# Shaping a minibinder against a molybdopterin converting factor

The target is the large subunit of a Corynebacterium molybdopterin converting factor: MSTNPADPSYVAQDTGVLLGAEISNQPLQAPDISTPTMGAVVRFDGIVRNHDGGHGGVELLTYTCHPSAPQRIQEVAEEVLKDHPDVRLWCAHRIGDLQVGDAAFIVLAASAHRQAAFDAASTLADRVKAEVPIWKEQQFNDGNATWVGLE

The starting design is a 92-residue minibinder: MVRKVKTKIKGVDLELFLYIYPNSAILRILHDGGFGNYLVIPPKGVSSASDKFLDLIIDFIEENIDEVLENIEEEKDDDYPPPKRVVKLKEQ

The target site includes a loop bearing His66 and Pro67, a stretch running from helical Lys129 into a strand bearing Trp135 and Lys136, and a terminal loop with Trp147 and Leu150. The binder meets it mainly with strands and a long loop.

All structures and outcomes here are computed, and none is measured. Each variant carries mutations in the binder and is compared with the parent sequence, the best design up to that point.

## The binder's strands and long loop

What happens with p.Tyr19Val+p.Ile26Tyr? The variant is predicted to be severely damaging. In the parent, Tyr19 rests against target His66 and Pro133 and hydrogen-bonds to the backbone of Glu131, while binder Ile26 touches target Trp135. The variant cannot be placed reliably. Valine lacks tyrosine's reach and hydroxyl, and a ring at 26 may crowd the interface, but these effects cannot be separated.

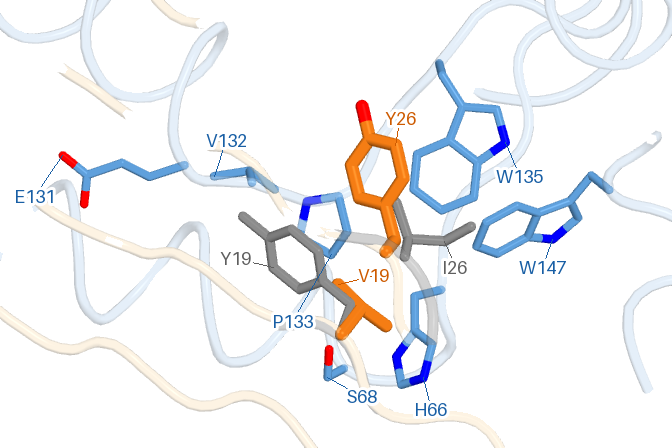
The p.Tyr19Val+p.Ile26Tyr mutations near target His66, Glu131, Pro133 and Trp135, with old side chains gray, new ones orange and target residues blue. Throughout, dashed lines are the polar contacts of just the one model drawn; only those that persist from model to model count as bonds in the text.

How does p.Asp78Trp fare in the long loop? Predicted binding is weaker. Asp78 forms a salt bridge with target Lys136, whereas tryptophan lies against target Asp52 and Gly53. Binder Asp79 picks up Lys136, but Pro82 loses target Gln138. The new surface contact apparently does not repay these changes.

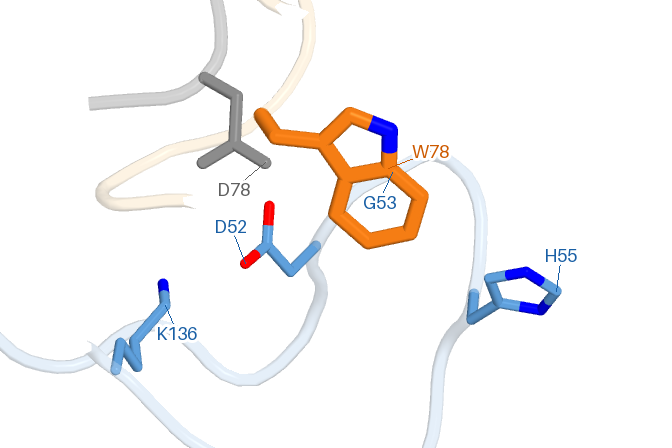
Position 78 in p.Asp78Trp, with target Asp52, Gly53 and Lys136.

What does p.Arg28Gln do on the third strand? It brings a large predicted loss. Arg28 touches target Ala130 and hydrogen-bonds to the backbone of Lys129, Ala130 and Val132; with glutamine, the binder's position becomes uncertain. Carbonyls exposed at the end of a helix suit arginine's long, positively charged side chain, and the shorter, neutral amide probably cannot serve them as well.

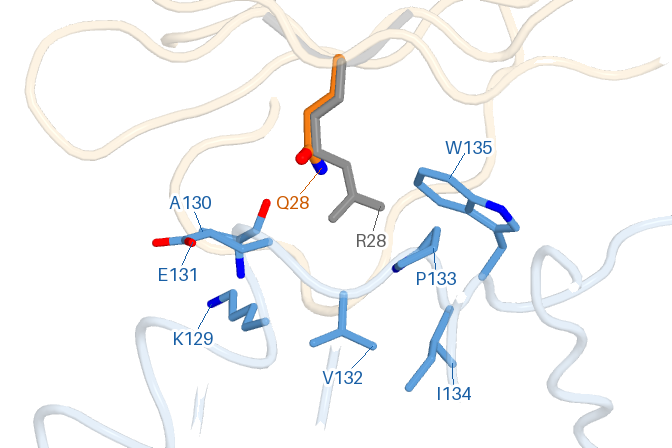
A view of p.Arg28Gln beside target Lys129, Ala130 and Val132.

What follows from p.Tyr19His+p.Leu30Pro? The pair is computed to be highly unfavorable, and no dependable binding arrangement emerges. Histidine may be too short to reproduce Tyr19's hydrogen bond to target Glu131. Leu30 only grazes target Ala130, but proline lacks a backbone NH and could disrupt the strand. Either mutation might be responsible.

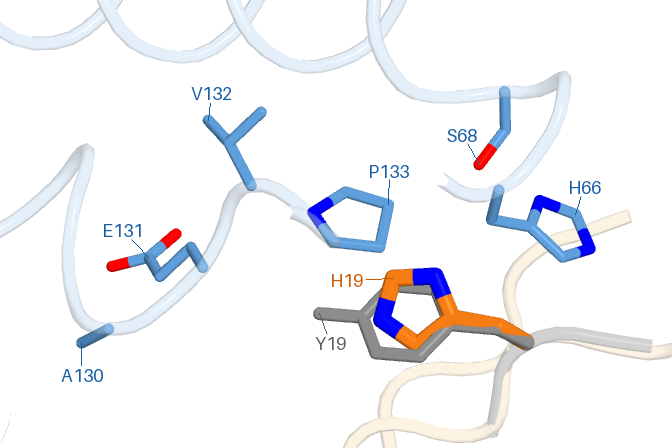
The p.Tyr19His mutation, laid onto the earlier design's pose, near target His66, Glu131 and Pro133.

How does the loop respond to p.Tyr80Gln? Predicted binding is much weaker. Tyr80 nestles among target Tyr63, His93, Ile134 and Trp135, hydrogen-bonds to His93, and pairs its backbone with Lys136. Glutamine keeps only the backbone bond. The binder shifts and the salt bridges of its Asp78 and Asp79 are rearranged, suggesting that the ring anchors this loop.

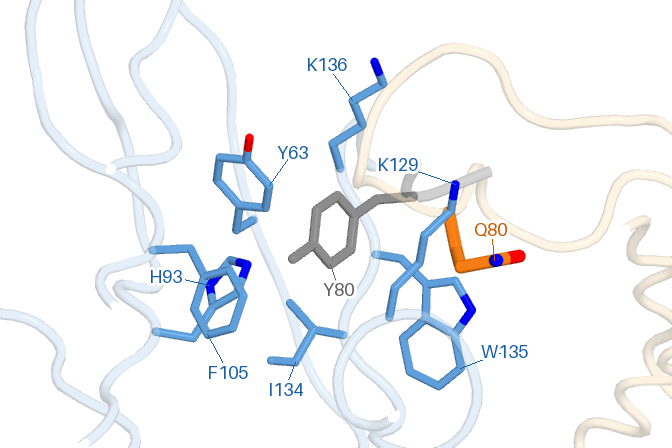
Position 80 in p.Tyr80Gln, with target Tyr63, His93, Ile134, Trp135 and Lys136.

What is the effect of p.Tyr21Lys on the second strand? It is predicted to be very harmful. Tyr21 leans on target His66 and Pro67, while the lysine variant has no trustworthy placement. A long, flexible, positive side chain may be a poor partner for this histidine.

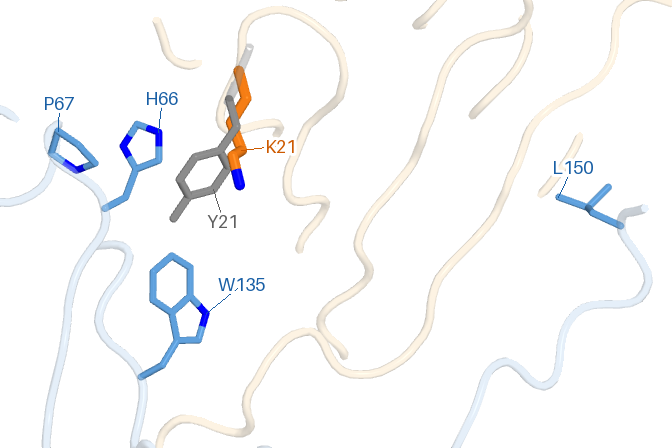
The p.Tyr21Lys mutation beside target His66 and Pro67.

What about p.Ser24Ala+p.Asp79Glu? This is a large predicted loss. Neither residue at strand position 24 makes a lasting target contact. Glu79 exchanges aspartate's salt bridge with target Lys129 for a backbone hydrogen bond to Lys136, and binder Asp78 loses its own bridge. Binder Leu39 gains target Leu150 while Pro82 leaves Gln138. The longer acid may misalign the loop, although Ala24 could contribute.

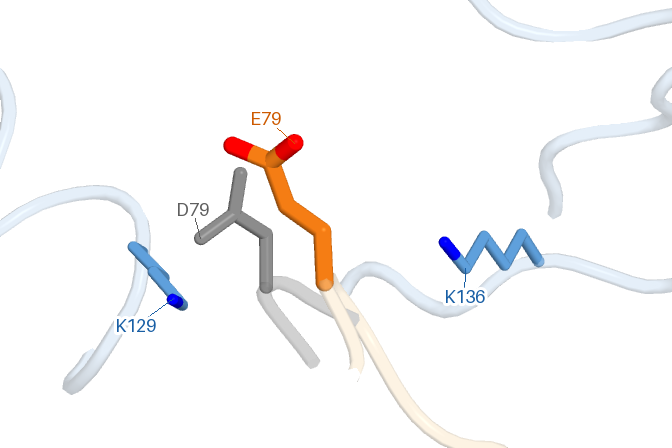
Position 79 in p.Asp79Glu, with target Lys129 and Lys136.

What does p.Phe17Ala change on the second strand? It is computed to be unfavorable. Phe17 lies against target Glu131, which alanine no longer reaches, and binder Val2 also loses target Arg72. The ring probably provides useful cover along this edge of the site.

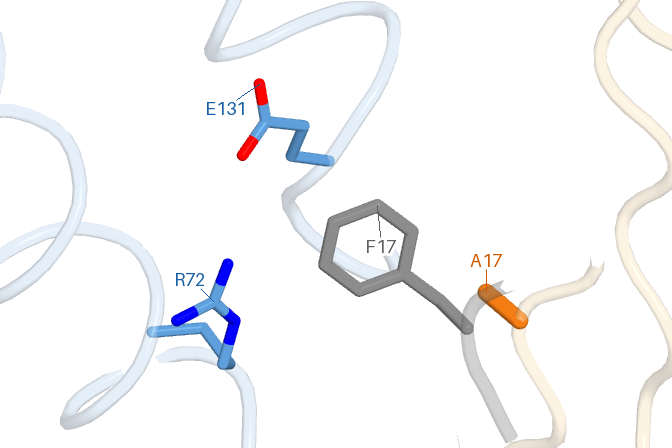
A view of p.Phe17Ala with target Arg72 and Glu131.

## Around target His66, Lys129 and Trp135

How does p.Tyr21Asp compare with the parent? Predicted binding is stronger, and this variant becomes the parent sequence. Aspartate gives up tyrosine's contact with target Pro67 but stays against His66 and hydrogen-bonds to it. The binder's backbone bond to His66 passes from Ile20 to Tyr19, while binder Leu30 meets target Ala130 and Phe60 meets Trp147. Given the lysine result, a short hydrogen-bond acceptor seems to suit this histidine.

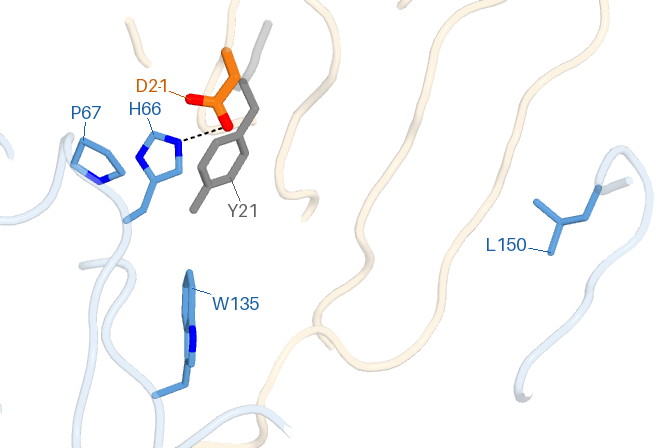
Position 21 in p.Tyr21Asp, with target His66 and Pro67.

What happens with p.Tyr80Ile? It is predicted to be severely damaging. Like glutamine, isoleucine retains the backbone bond to target Lys136 but loses tyrosine's packing and its hydrogen bond to His93. The binder moves, and its Phe60 and Asn64 leave target Trp147. Hydrophobicity alone appears insufficient here: ring shape, the hydroxyl or both probably matter.

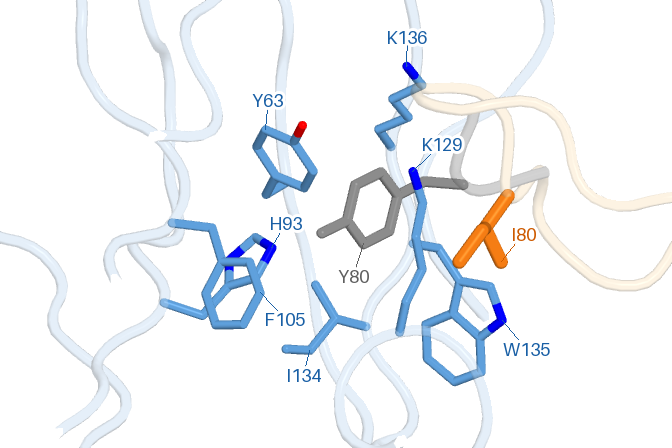
The p.Tyr80Ile mutation among target Tyr63, His93, Ile134, Trp135 and Lys136.

What results from p.Asp21Gly+p.Asp77Gly? Predicted binding is far weaker. Gly21 loses aspartate's hydrogen bond and packing with target His66, and Gly77 gives up a faint touch on target Gly53. The binder shifts, losing contacts with target Trp147. The missing His66 bond is a plausible cause, but the glycines could also loosen the strand and loop.

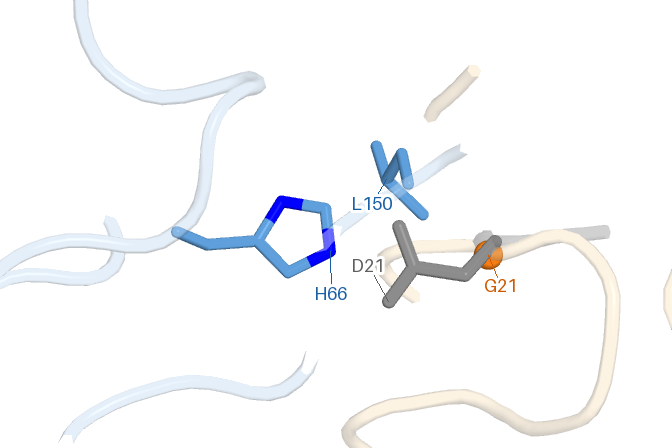
A view of p.Asp21Gly with target His66 and Leu150.

## The binder's helix and the surrounding strands and loop

How does p.Phe35Asn+p.Glu67Gln fare? The combination is computed to be strongly unfavorable. Phe35, on the fourth strand, touches target Lys129, and Glu67, on the helix, touches target Trp147; neither replacement holds its contact. Binder Asp21 also stops packing against target His66. Asparagine probably covers lysine's hydrocarbon stem less well than a ring does, though the mutations' separate effects are unknown.

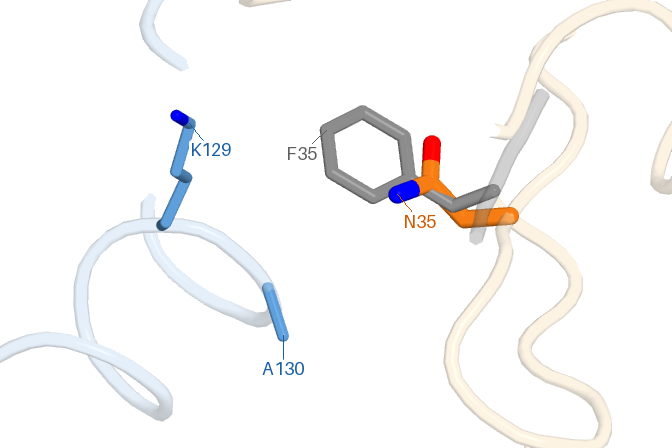
Position 35 in p.Phe35Asn, with target Lys129 and Ala130.

What does p.Gly36Val+p.Phe60Met do? It gives a predicted gain and becomes the parent sequence, retaining Asp21. On the helix, Phe60 touches target Trp147, whereas Met60 reaches both Trp147 and Leu150. Strand position 36 has no persistent target contact before or after. Binder Asp79 now also rests against target Lys129, while Arg28 loses its bond to Val132. Flexible methionine may fit the hydrophobic patch better, and valine may steady the strand; neither can be credited alone.

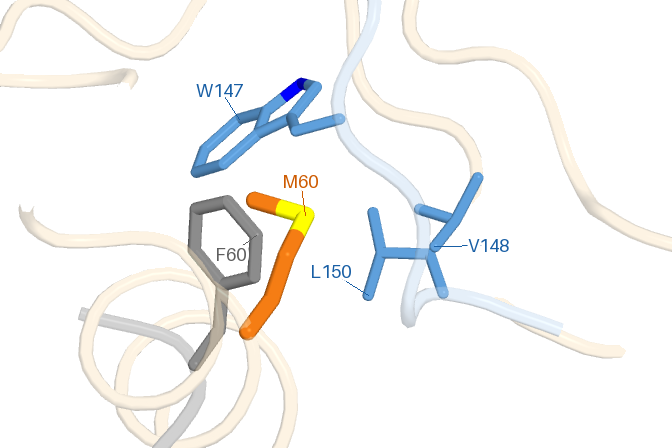
The p.Phe60Met mutation beside target Trp147, Val148 and Leu150.

What is the effect of p.Pro81Ser+p.Val86Ile in the long loop? It is predicted to be harmful. Position 81 just brushes target Trp135 with either residue. Ile86 trades valine's packing against target Trp147 for a backbone hydrogen bond to it. Binder Pro82 gains target Trp135, but Asp78 loses its salt bridge with Lys136. Removing proline's rigidity or enlarging residue 86 may unsettle the loop.

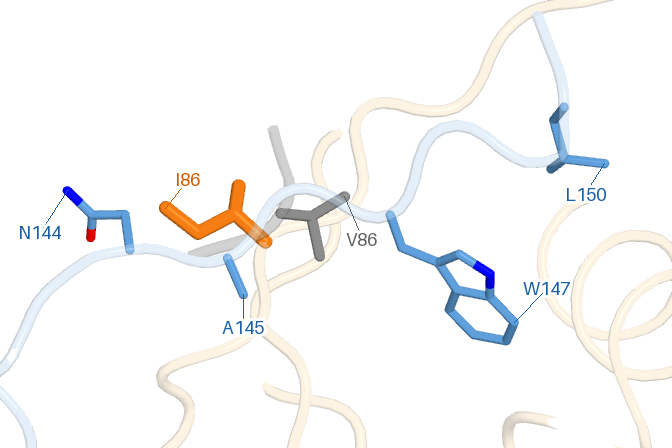
Position 86 in p.Val86Ile, with target Ala145, Trp147 and Leu150.

What follows from p.Ile20Leu+p.Phe35Tyr? The pair is predicted to be tolerated, with essentially no change, so the parent stays. Both residues at 20 skim target His66, and Tyr35 touches target Lys129 more lightly than phenylalanine does. Binder Arg28 regains its bond to target Val132, while Met60 loses Leu150. These conservative substitutions seem to produce offsetting adjustments.

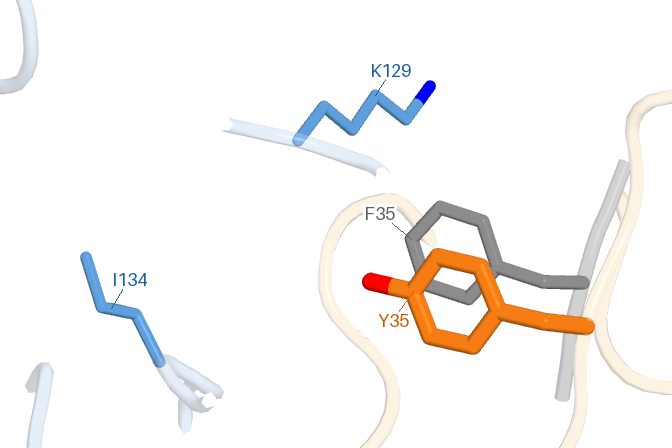
A view of p.Phe35Tyr with target Lys129 and Ile134.

What happens with p.Tyr19Thr+p.Ile61Arg? There is a large predicted loss. Threonine still touches target His66 but lacks tyrosine's contact with Pro133 and its hydrogen bonds to His66 and Glu131. Helix position 61 has no stable target contact either way, although arginine could disturb the fold. The binder shifts, and its Met60 leaves target Leu150. Every variant replacing Tyr19 fares poorly, which suggests that it matters, but each includes another mutation.

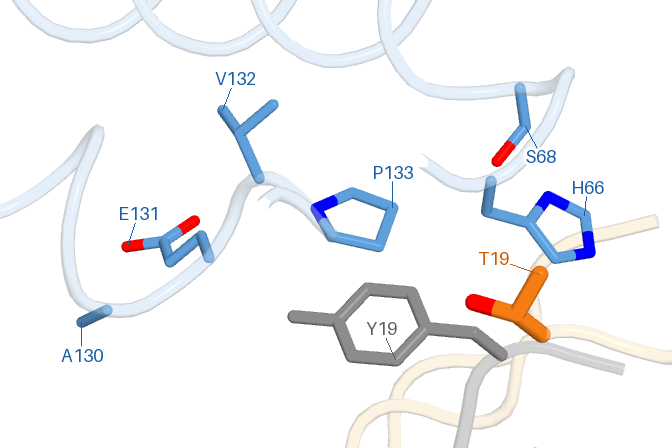
The p.Tyr19Thr mutation near target His66, Glu131 and Pro133.

## The whole interface

The best design carries p.Tyr21Asp+p.Gly36Val+p.Phe60Met. Its predicted binding is stronger than the starting design's, and its interface is modelled with confidence.

Its sequence is: MVRKVKTKIKGVDLELFLYIDPNSAILRILHDGGFVNYLVIPPKGVSSASDKFLDLIIDMIEENIDEVLENIEEEKDDDYPPPKRVVKLKEQ

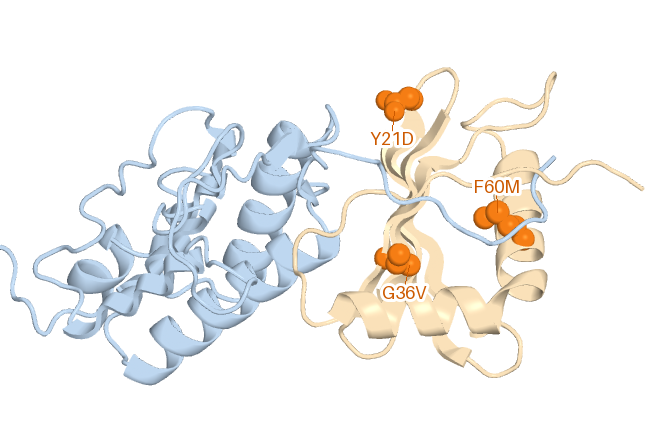
The final complex, with the target pale blue, the binder pale orange and side chains that differ from the start shown as orange spheres.

The predictions favor tyrosine at binder position 80, filling the site formed by target Tyr63, His93, Ile134 and Trp135, and arginine at binder position 28, engaging the target backbone at Lys129 and Ala130. Around target His66 and Glu131, they favor a short acceptor such as binder Asp21, the ring of Phe17 and, less certainly, Tyr19.

Target Lys129 and Lys136 appear to suit the binder's short acids, Asp79 and Asp78, with an aromatic residue at binder position 35 beside Lys129. Target Trp147 and Leu150 offer a hydrophobic surface for binder Met60, which is favored in combination with Val36, while binder Val86 also rests on Trp147.

The predictions argue against shortening the binder's anchors at 17, 19, 28 and 80, placing lysine at 21, or putting tryptophan at 78. With less certainty, because the mutations come in pairs, they also discourage lengthening Asp79 and introducing proline or glycine into the contacting strands.